Minibinder variants against Staphylococcus carnosus adenylyl-sulfate kinase

Target: adenylyl-sulfate kinase from Staphylococcus carnosus

Target sequence: MVKSQNITWHDSEVTKNERQEKNGHKSVVLWFTGLSGSGKSTISVALEKALFERGVRSYRLDGDNIRHGLNNNLGFSPEDRKENIRRIGEVSKLLSDAGLITLTAFISPYREDRDHVREILEDGEFVEVYTKASVAACEERDPKQLYKKVRAGEIKNFTGIDAPYEAPEDPEIIVDTEENSVEEAVEQIIQYLEDQKVI

Starting binder sequence: QNLNFTESNAFDATEEELEKMTPDQFLEFIRIFAKAYKKEVADLEDKDSEIAQKAKRVLAYISKIIEDFLFDEAADLFFEYFQ

In silico complex, binder last:
């Protein structure tokens, strides 16, 4: 695919800053990452509800919904994984420019892919939320029995066991889901957003 | 590309072939693979047989894609068949 080289970015008369002022909050992208069973999906759903109840304008990107629409022409190759993350990053940028707090709970196991999304956003717009839990804790929660099948030798190349998961080196938020309930995790993230004057 | 898998060739699927599937093709492949697995592998006593080893390799490819792409719909389908 050939990238356009002569298209320039066009600024709108209604600016992102004006949208944020009218909304009463800033825009960021909350990018959840962590092992299967670490709680990223559950926490992101609960956080979306909590933000909505506070009058915060937010939108959660669902991986299945993206796959059925925006990314319906992508397969599962390494090249398609990179393109999938690139598209989600570009959508997140547009939603942020529109004044929304965007939530994603995409597995995104590789730092390079997450760092690319950070790079296309402005300073402070990318908030990496690492849902930290040991493999043992994730196994205990294992509602889809993936870890059980890995231990029995039925599944190979499972992220965090047989294949790499690259934990963030300097995430904005670490949520220890072994030590904190879903409610406590949501409160921690909301507190971060308040401390940063996002909300 | 026309990735035409049937119950008779599902265990021959390569990782590259699975990676080329659309999401809908991948869901359909899981259904076809599960039928073949139930028929040819589920009751085998020799879990190290050639057919059982082929099936395990394809299971690994399916699992990797589900996990790498957080394909919850595929994960739910997978576990309906392979609990």
């Amino acid at each position: 695919m050939v990238k356009s080289q002569n298209i320039t970015w066009h600024d709108s008369e209604v600016t992102k800053n004006e949208r944020q002022e009218k909304n009463g909050h800033k825009s960021v992208v909350l990018w959840f990452t962590g092992l299967s069973g670490s709680g990223k999906s559950t926490i992101s759903v609960a956080l979306e509800k909590a933000l909505f109840e506070r009058g915060v304008r937010s939108y959660r990107l669902d991986g299945d919904n993206i796959r059925h629409g925006l990314n319906n022409n992508l397969g599962f190759s390494p090249e398609d994984r990179k393109e999938n993350i690139r598209r989600i990053g570009e959508v997140s940028k547009l939603l942020s420019d529109a004044g929304l707090i965007t939530l994603t709970a995409f597995i995104s196991p590789y730092r390079e892919d997450r760092d690319h999304v950070r790079e296309i956003l402005e300073d402070g717009e990318f908030v990496e939320v690492y849902t930290k839990a040991s493999v043992a804790a994730c196994e205990e929660r294992d509602p889809k029995q993936l870890y059980k099948k890995v231990r029995a030798g039925e599944i190979k190349n499972f992220t965090g066991i047989d294949a790499p998961y690259e934990a963030p080196e300097d995430p904005e938020i670490i949520v220890d889901t072994e030590e904190n309930s879903v409610e406590e995790a949501v409160e921690q993230i909301i507190q971060y957003l308040e401390d940063q004057k996002v909300i | 590309q026309n990735l035409n898998f049937t119950e008779s060739n599902a265990f021959d699927a390569t990782e590259e072939e699975l990676e080329k599937m659309t999401p809908d093709q991948f869901l359909e492949f899981i259904r076809i693979f599960a039928k073949a697995y139930k028929k040819e592998v589920a009751d085998l006593e020799d879990k190290d047989s050639e057919i059982a080893q082929k099936a395990k390799r394809v299971l690994a490819y399916i699992s990797k894609i589900i996990e790498d792409f957080l394909f919850d719909e595929a994960a739910d389908l997978f576990f309906e068949y392979f609990q």

All structures were computer models of the binder with its target, and all binding outcomes were predicted from them rather than measured.

1. The starting binder received p.Lys64Ser in helix 3, with p.Asp72Asn and p.Glu73Leu in helix 4. The old residues had no assignable contacts, because the starting design could not be placed reliably on the target. Effect of the edits on predicted target engagement: reduced relative to the start. The variant's placement was also uncertain, so contacts could not explain the loss, and no single edit could be blamed. The starting design was retained.

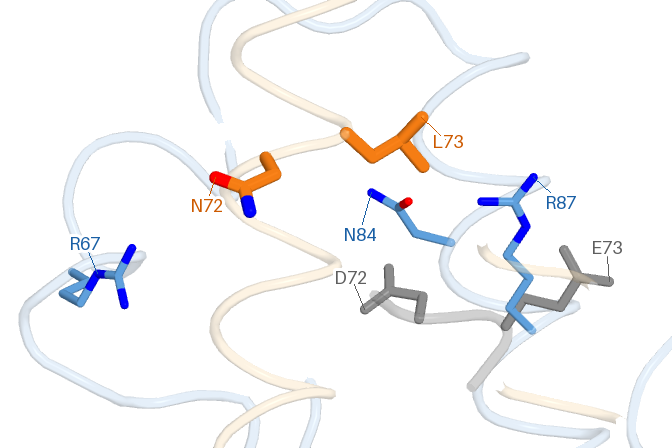
Edits p.Asp72Asn and p.Glu73Leu, with the old binder overlaid on the new pose, showing old side chains in gray, new ones in orange and target Arg67, Asn84 and Arg87 in blue. These views use one predicted model apiece and draw its polar contacts as dashes; a bond that most other predictions lack is treated as absent in the text.

2. The edit p.Glu67Ile replaced an acidic helix 3 residue whose partners in the starting design were likewise unknown. Predicted verdict: a large gain. The binder now took up a well-defined position, with Ile67 against target Leu146 and Tyr147. A branched hydrocarbon probably suited this nonpolar patch, where a carboxylate would have had to shed water with little in return. The edit was carried forward.

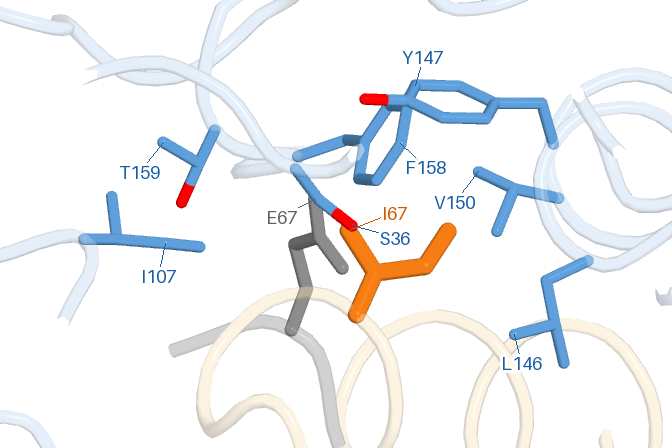
Edit p.Glu67Ile among target Ser36, Ile107, Leu146, Tyr147, Val150 and Phe158.

3. The edit p.Thr22Phe enlarged a binder loop residue that only grazed target Asn72, Leu74 and Phe76. Once it was in the sequence, predicted affinity was essentially unchanged from the best design so far. Phe22 rested on target Asn73. Among other shifts, binder Arg57 gained a hydrogen bond to the backbone of target Gly153, while binder Asp68 lost its backbone hydrogen bond to target Arg81. These exchanges may have cancelled out, and the edit was not kept.

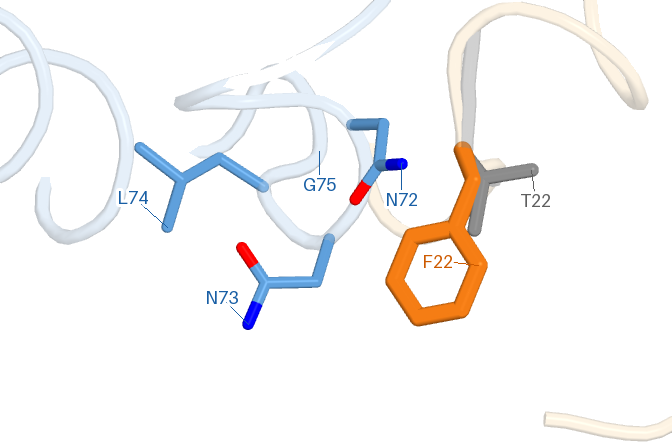
Edit p.Thr22Phe beside target Asn72, Asn73, Leu74 and Gly75.

4. In the same binder loop, p.Met21Phe replaced a methionine that lay at the fringe of target Leu74, Gly75 and Phe76. After the edit, the binder showed parity in predicted affinity with the best design so far. The ring made only glancing contact with the same residues, which suggested that this position was too peripheral for an aromatic group to bury useful surface. Met21 stayed.

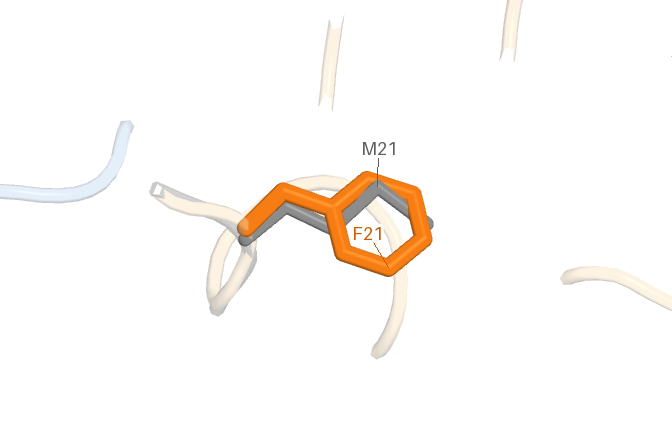
Edit p.Met21Phe, with no target residue near enough to be drawn.

5. The edit p.Phe78Gln changed a helix 4 residue whose ring lay against target Leu146 and Lys149. Effect on predicted target engagement: greatly reduced relative to the best design so far. The binder no longer had a dependable placement. Binder Phe78 and Ile67 had both touched target Leu146, so they probably formed a shared hydrophobic anchor that a smaller, polar amide could not sustain. Phe78 was retained.

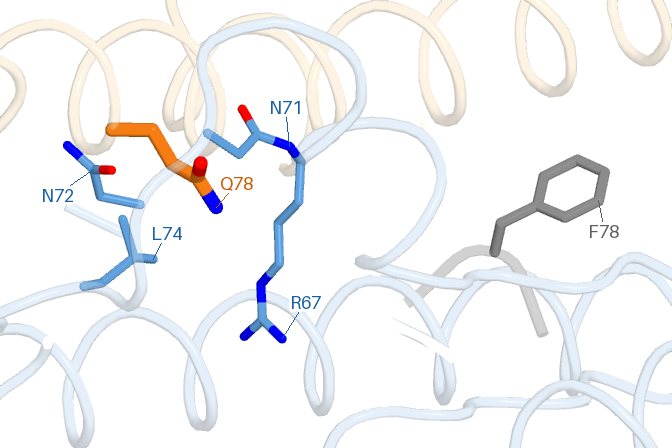
Edit p.Phe78Gln, with the old binder overlaid on the new pose and target Arg67, Asn71, Asn72 and Leu74 drawn.

6. The edit p.Phe71Tyr added a hydroxyl to a binder loop residue that sat against target Asp64, Arg67 and Phe76. Predicted verdict: a slight gain over the best design so far. Tyr71 kept those contacts and also reached target His68, forming a hydrogen bond with it. Binder Asp24 gained a hydrogen bond to the same histidine, and binder Asp72 no longer lay close to the like charge of target Asp64. The benefit plausibly came from adding a polar partner while preserving the ring's packing. The edit was carried forward alongside p.Glu67Ile.

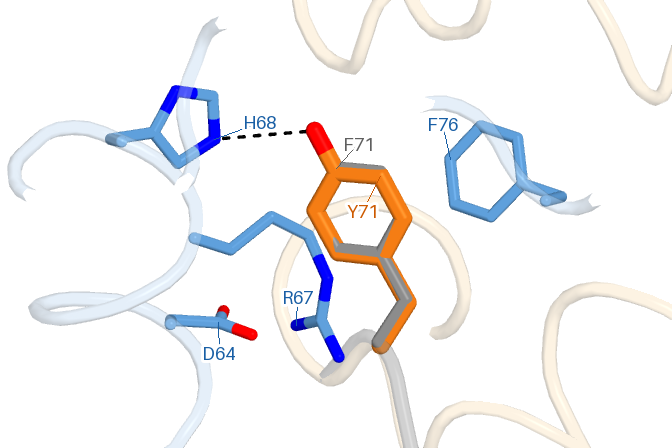
Edit p.Phe71Tyr with target Asp64, Arg67, His68 and Phe76.

7. In helix 3, p.Lys64Leu replaced a lysine that ran along target Ile155, Asn157 and Phe158. Once leucine was in the sequence, predicted affinity was slightly lower than for the best design so far. Leu64 still met target Ile155 and Phe158 but missed Asn157. Despite some new packing nearby, binder Tyr71 stopped packing against target His68, and binder Asp72 again approached target Asp64. Lysine's longer chain and polar tip may have better matched this partly polar surface. The edit was dropped.

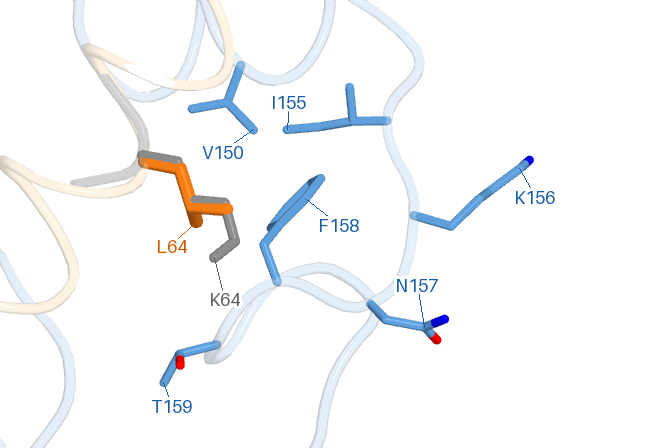
Edit p.Lys64Leu near target Val150, Ile155, Asn157 and Phe158.

8. The edit p.Gln83Asn shortened the binder's C-terminal side chain, which had no consistent partner on the target. After the edit, predicted affinity was on a par with the best design so far. Asn83 touched target Gln145 and hydrogen-bonded to target Lys149, but binder Asp68 lost its salt bridge with target Arg81. That loss may have offset the new contacts, or a hydrogen bond at a mobile chain end may have been worth little. The variant was not adopted.

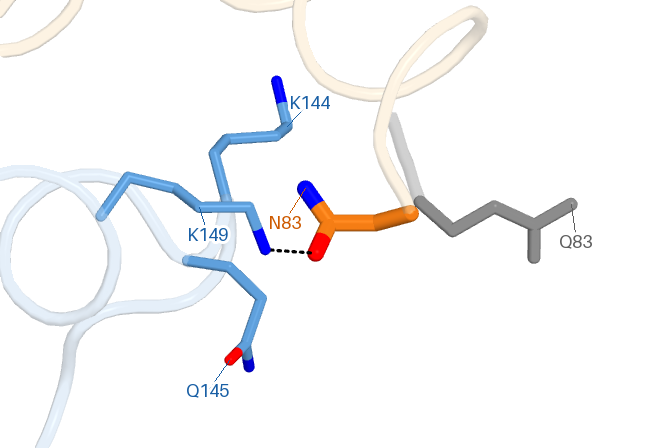
Edit p.Gln83Asn beside target Lys144, Gln145 and Lys149.

9. This trial combined p.Tyr61Leu, p.Leu70Glu and p.Gln83Asn. Binder Tyr61, in helix 3, had touched target Ile155; binder Leu70, in a loop, had lain against target Ser36, Phe106 and Ile107; and binder Gln83 had lacked a lasting contact. Effect of the edits on predicted target engagement: improved relative to the best design so far. Glu70 formed a salt bridge with target Lys40 and a hydrogen bond to the backbone of target Ile107, while still packing against that residue. Leu61 stayed on target Ile155, and Asn83 hydrogen-bonded to target Gln145. The gain came even though binder Asp72 moved back near target Asp64. Charge pairing by Glu70 was a plausible cause, especially as p.Gln83Asn alone had been neutral, but neither of the other edits was tested separately. All three were carried forward.

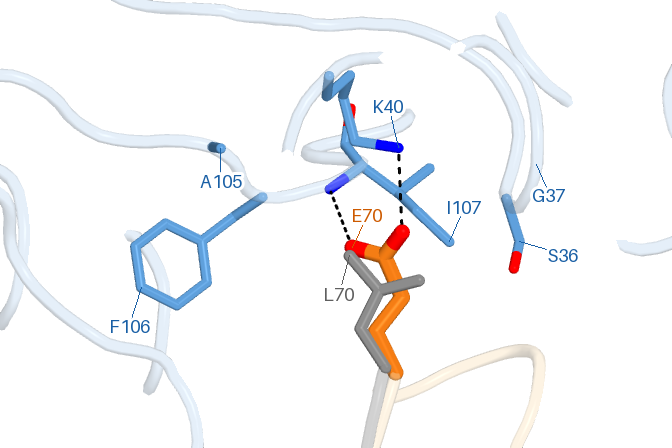
Edit p.Leu70Glu among target Ser36, Gly37, Lys40, Ala105, Phe106 and Ile107.

10. At the end of helix 3, p.Phe69Thr replaced a residue that leaned on target Phe76 and Arg81 and hydrogen-bonded through its backbone to target Arg67. Predicted verdict: neutral against the best design so far. Thr69 preserved all of these contacts. Hydrogen bonds involving backbone atoms appeared elsewhere, while the one from binder Glu70 to target Ile107 was lost. The position seemed to depend more on its main chain than on an aromatic ring. The edit was not kept.

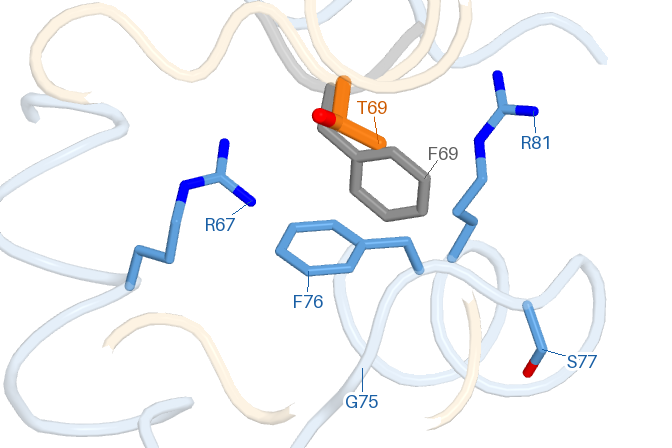
Edit p.Phe69Thr with target Arg67, Gly75, Phe76, Ser77 and Arg81.

11. The edit p.Tyr71Asp replaced the binder loop tyrosine that contacted target Asp64, Arg67 and Phe76 and hydrogen-bonded to target His68. Once it was in the sequence, expected affinity was about the same as for the best design so far. Asp71 gave up the contacts with target His68 and Phe76 and sat near the like charge of target Asp64, but it formed a salt bridge with target Arg67. The ion pair probably compensated for the missing ring and hydroxyl. Tyr71 stayed.

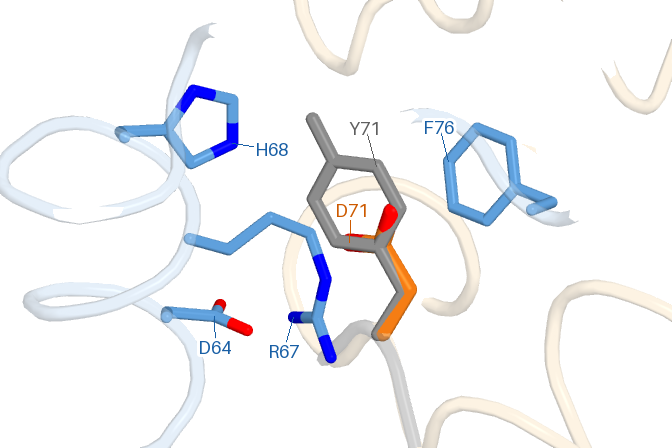
Edit p.Tyr71Asp with target Asp64, Arg67, His68 and Phe76.

12. The binder received p.Lys56Val in helix 3, with p.Asp72Tyr and p.Phe79His in helix 4. Lys56 had only brushed target Ala152 and Gly153, Asp72 had made a backbone hydrogen bond to the similarly charged target Asp64, and Phe79 had rested on target Lys144. After the edits, the binder showed a large loss in predicted affinity relative to the best design so far. Its position became too uncertain to assign new contacts. Tyr72 might have crowded a close backbone approach, or His79 might have covered the target lysine's hydrocarbon stem poorly, but the effects of the three edits could not be separated. None was kept.

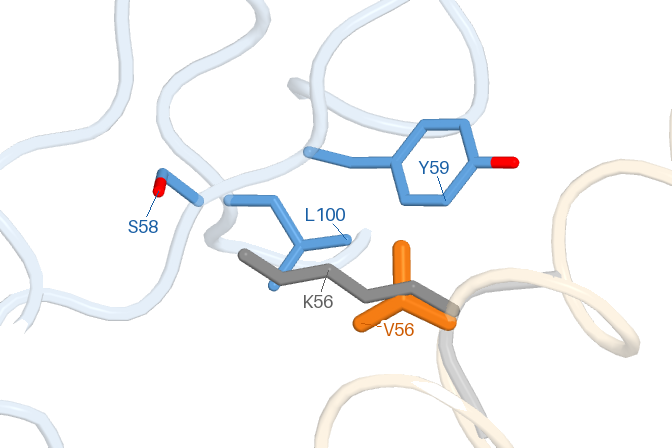
Edit p.Lys56Val, with the old binder overlaid on the new pose and target Ser58, Tyr59 and Leu100 drawn.

13. In helix 2, p.Pro23Ala replaced a proline that touched target Arg67 and Asn72. Effect on predicted target engagement: comparable to the best design so far. Ala23 still met target Arg67 but no longer reached Asn72, which suggested that the proline ring's extra contact contributed little. The edit was not carried forward.

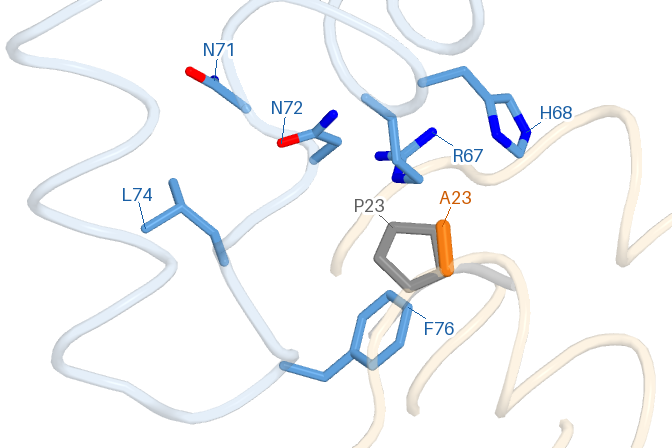
Edit p.Pro23Ala near target Arg67, His68, Asn71, Asn72, Leu74 and Phe76.

14. The edit p.Glu19Asn changed a helix 1 residue that lay against target Phe76 and Ser77 and shared a backbone-to-backbone hydrogen bond with the former. Predicted verdict: neutral against the best design so far. Asn19 reproduced these contacts, and binder Asn83 gained a hydrogen bond to the backbone of target Lys144. The main-chain pairing apparently did not need a charged side chain. Glu19 stayed.

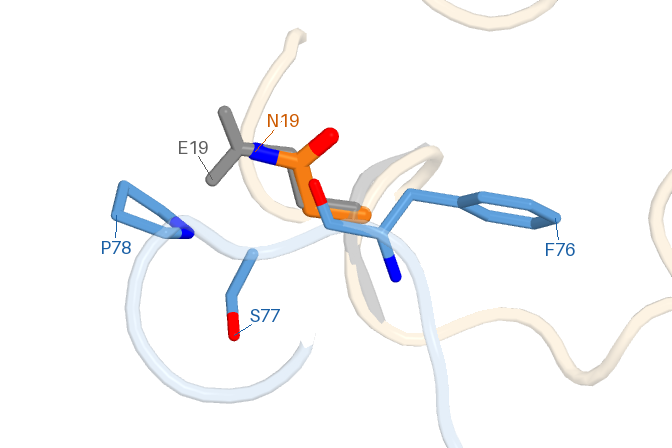
Edit p.Glu19Asn beside target Phe76, Ser77 and Pro78.

15. This trial combined p.Thr22His, p.Phe69Trp and p.Asp72Asn. Binder Thr22 had skimmed target Asn72, Leu74 and Phe76; binder Phe69 had engaged target Arg67, Phe76 and Arg81; and binder Asp72 had bonded through its backbone to target Asp64. Once the edits were in the sequence, predicted affinity was essentially unchanged from the best design so far. His22 touched target Asn73, and Trp69 spread further, onto target Gly75, Asp80 and Asn84. Asn72 kept the backbone bond without the charge repulsion. Binder Glu70 lost its hydrogen bond to target Ile107, which may have offset these additions, though the contacts did not clearly explain the tie. The edits were not kept.

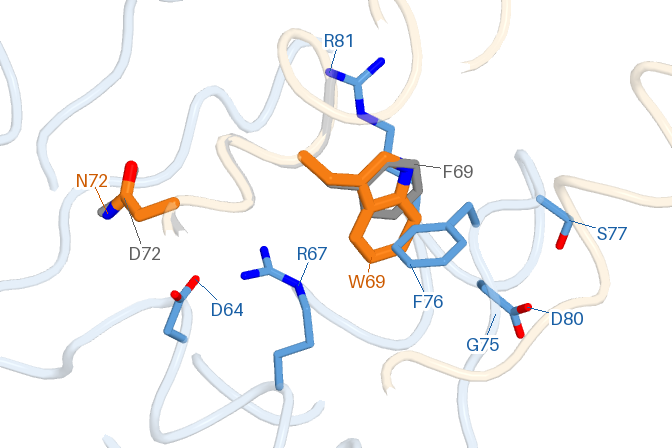
Edits p.Phe69Trp and p.Asp72Asn with target Asp64, Arg67, Gly75, Phe76, Asp80 and Arg81.

The best design overall came from trial 9 and carried p.Tyr61Leu, p.Glu67Ile, p.Leu70Glu, p.Phe71Tyr and p.Gln83Asn. Its predicted binding was far better than that of the start, and its interface was modeled with confidence.

Final binder sequence: QNLNFTESNAFDATEEELEKMTPDQFLEFIRIFAKAYKKEVADLEDKDSEIAQKAKRVLALISKIIIDFEYDEAADLFFEYFN

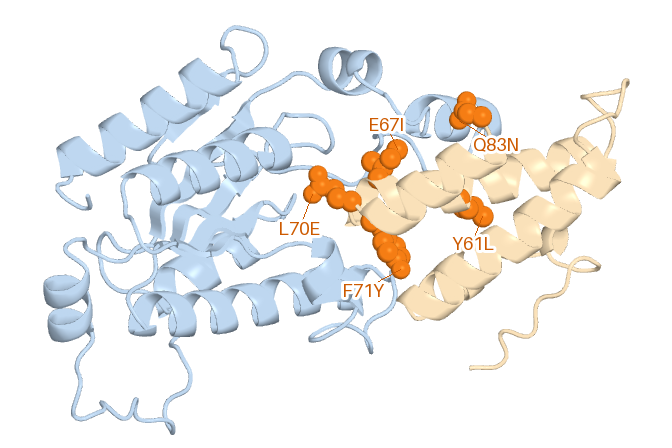
The whole final complex, with the target in pale blue, the binder in pale orange and the side chains that differ from the start as orange spheres.

Above all, the predictions favored hydrophobic cover for the target loop around Leu146, Tyr147 and Lys149, supplied by binder Ile67 and Phe78. In the binder loop between helices 3 and 4, they favored side chains with polar partners. At position 71, tyrosine bonded to target His68 and aspartate paired with target Arg67 did about equally well. Glutamate at 70, paired with target Lys40, was favored as part of a set with binder Leu61 and Asn83.

Binder positions 19 and 69 hydrogen-bonded through their backbones and tolerated the side chains tried, while edits at 21 to 23, or at 83 alone, made little difference. The predictions argued strongly against glutamate at binder position 67, glutamine at 78 and the combination of Val56, Tyr72 and His79, and mildly against exchanging binder Lys64 for leucine.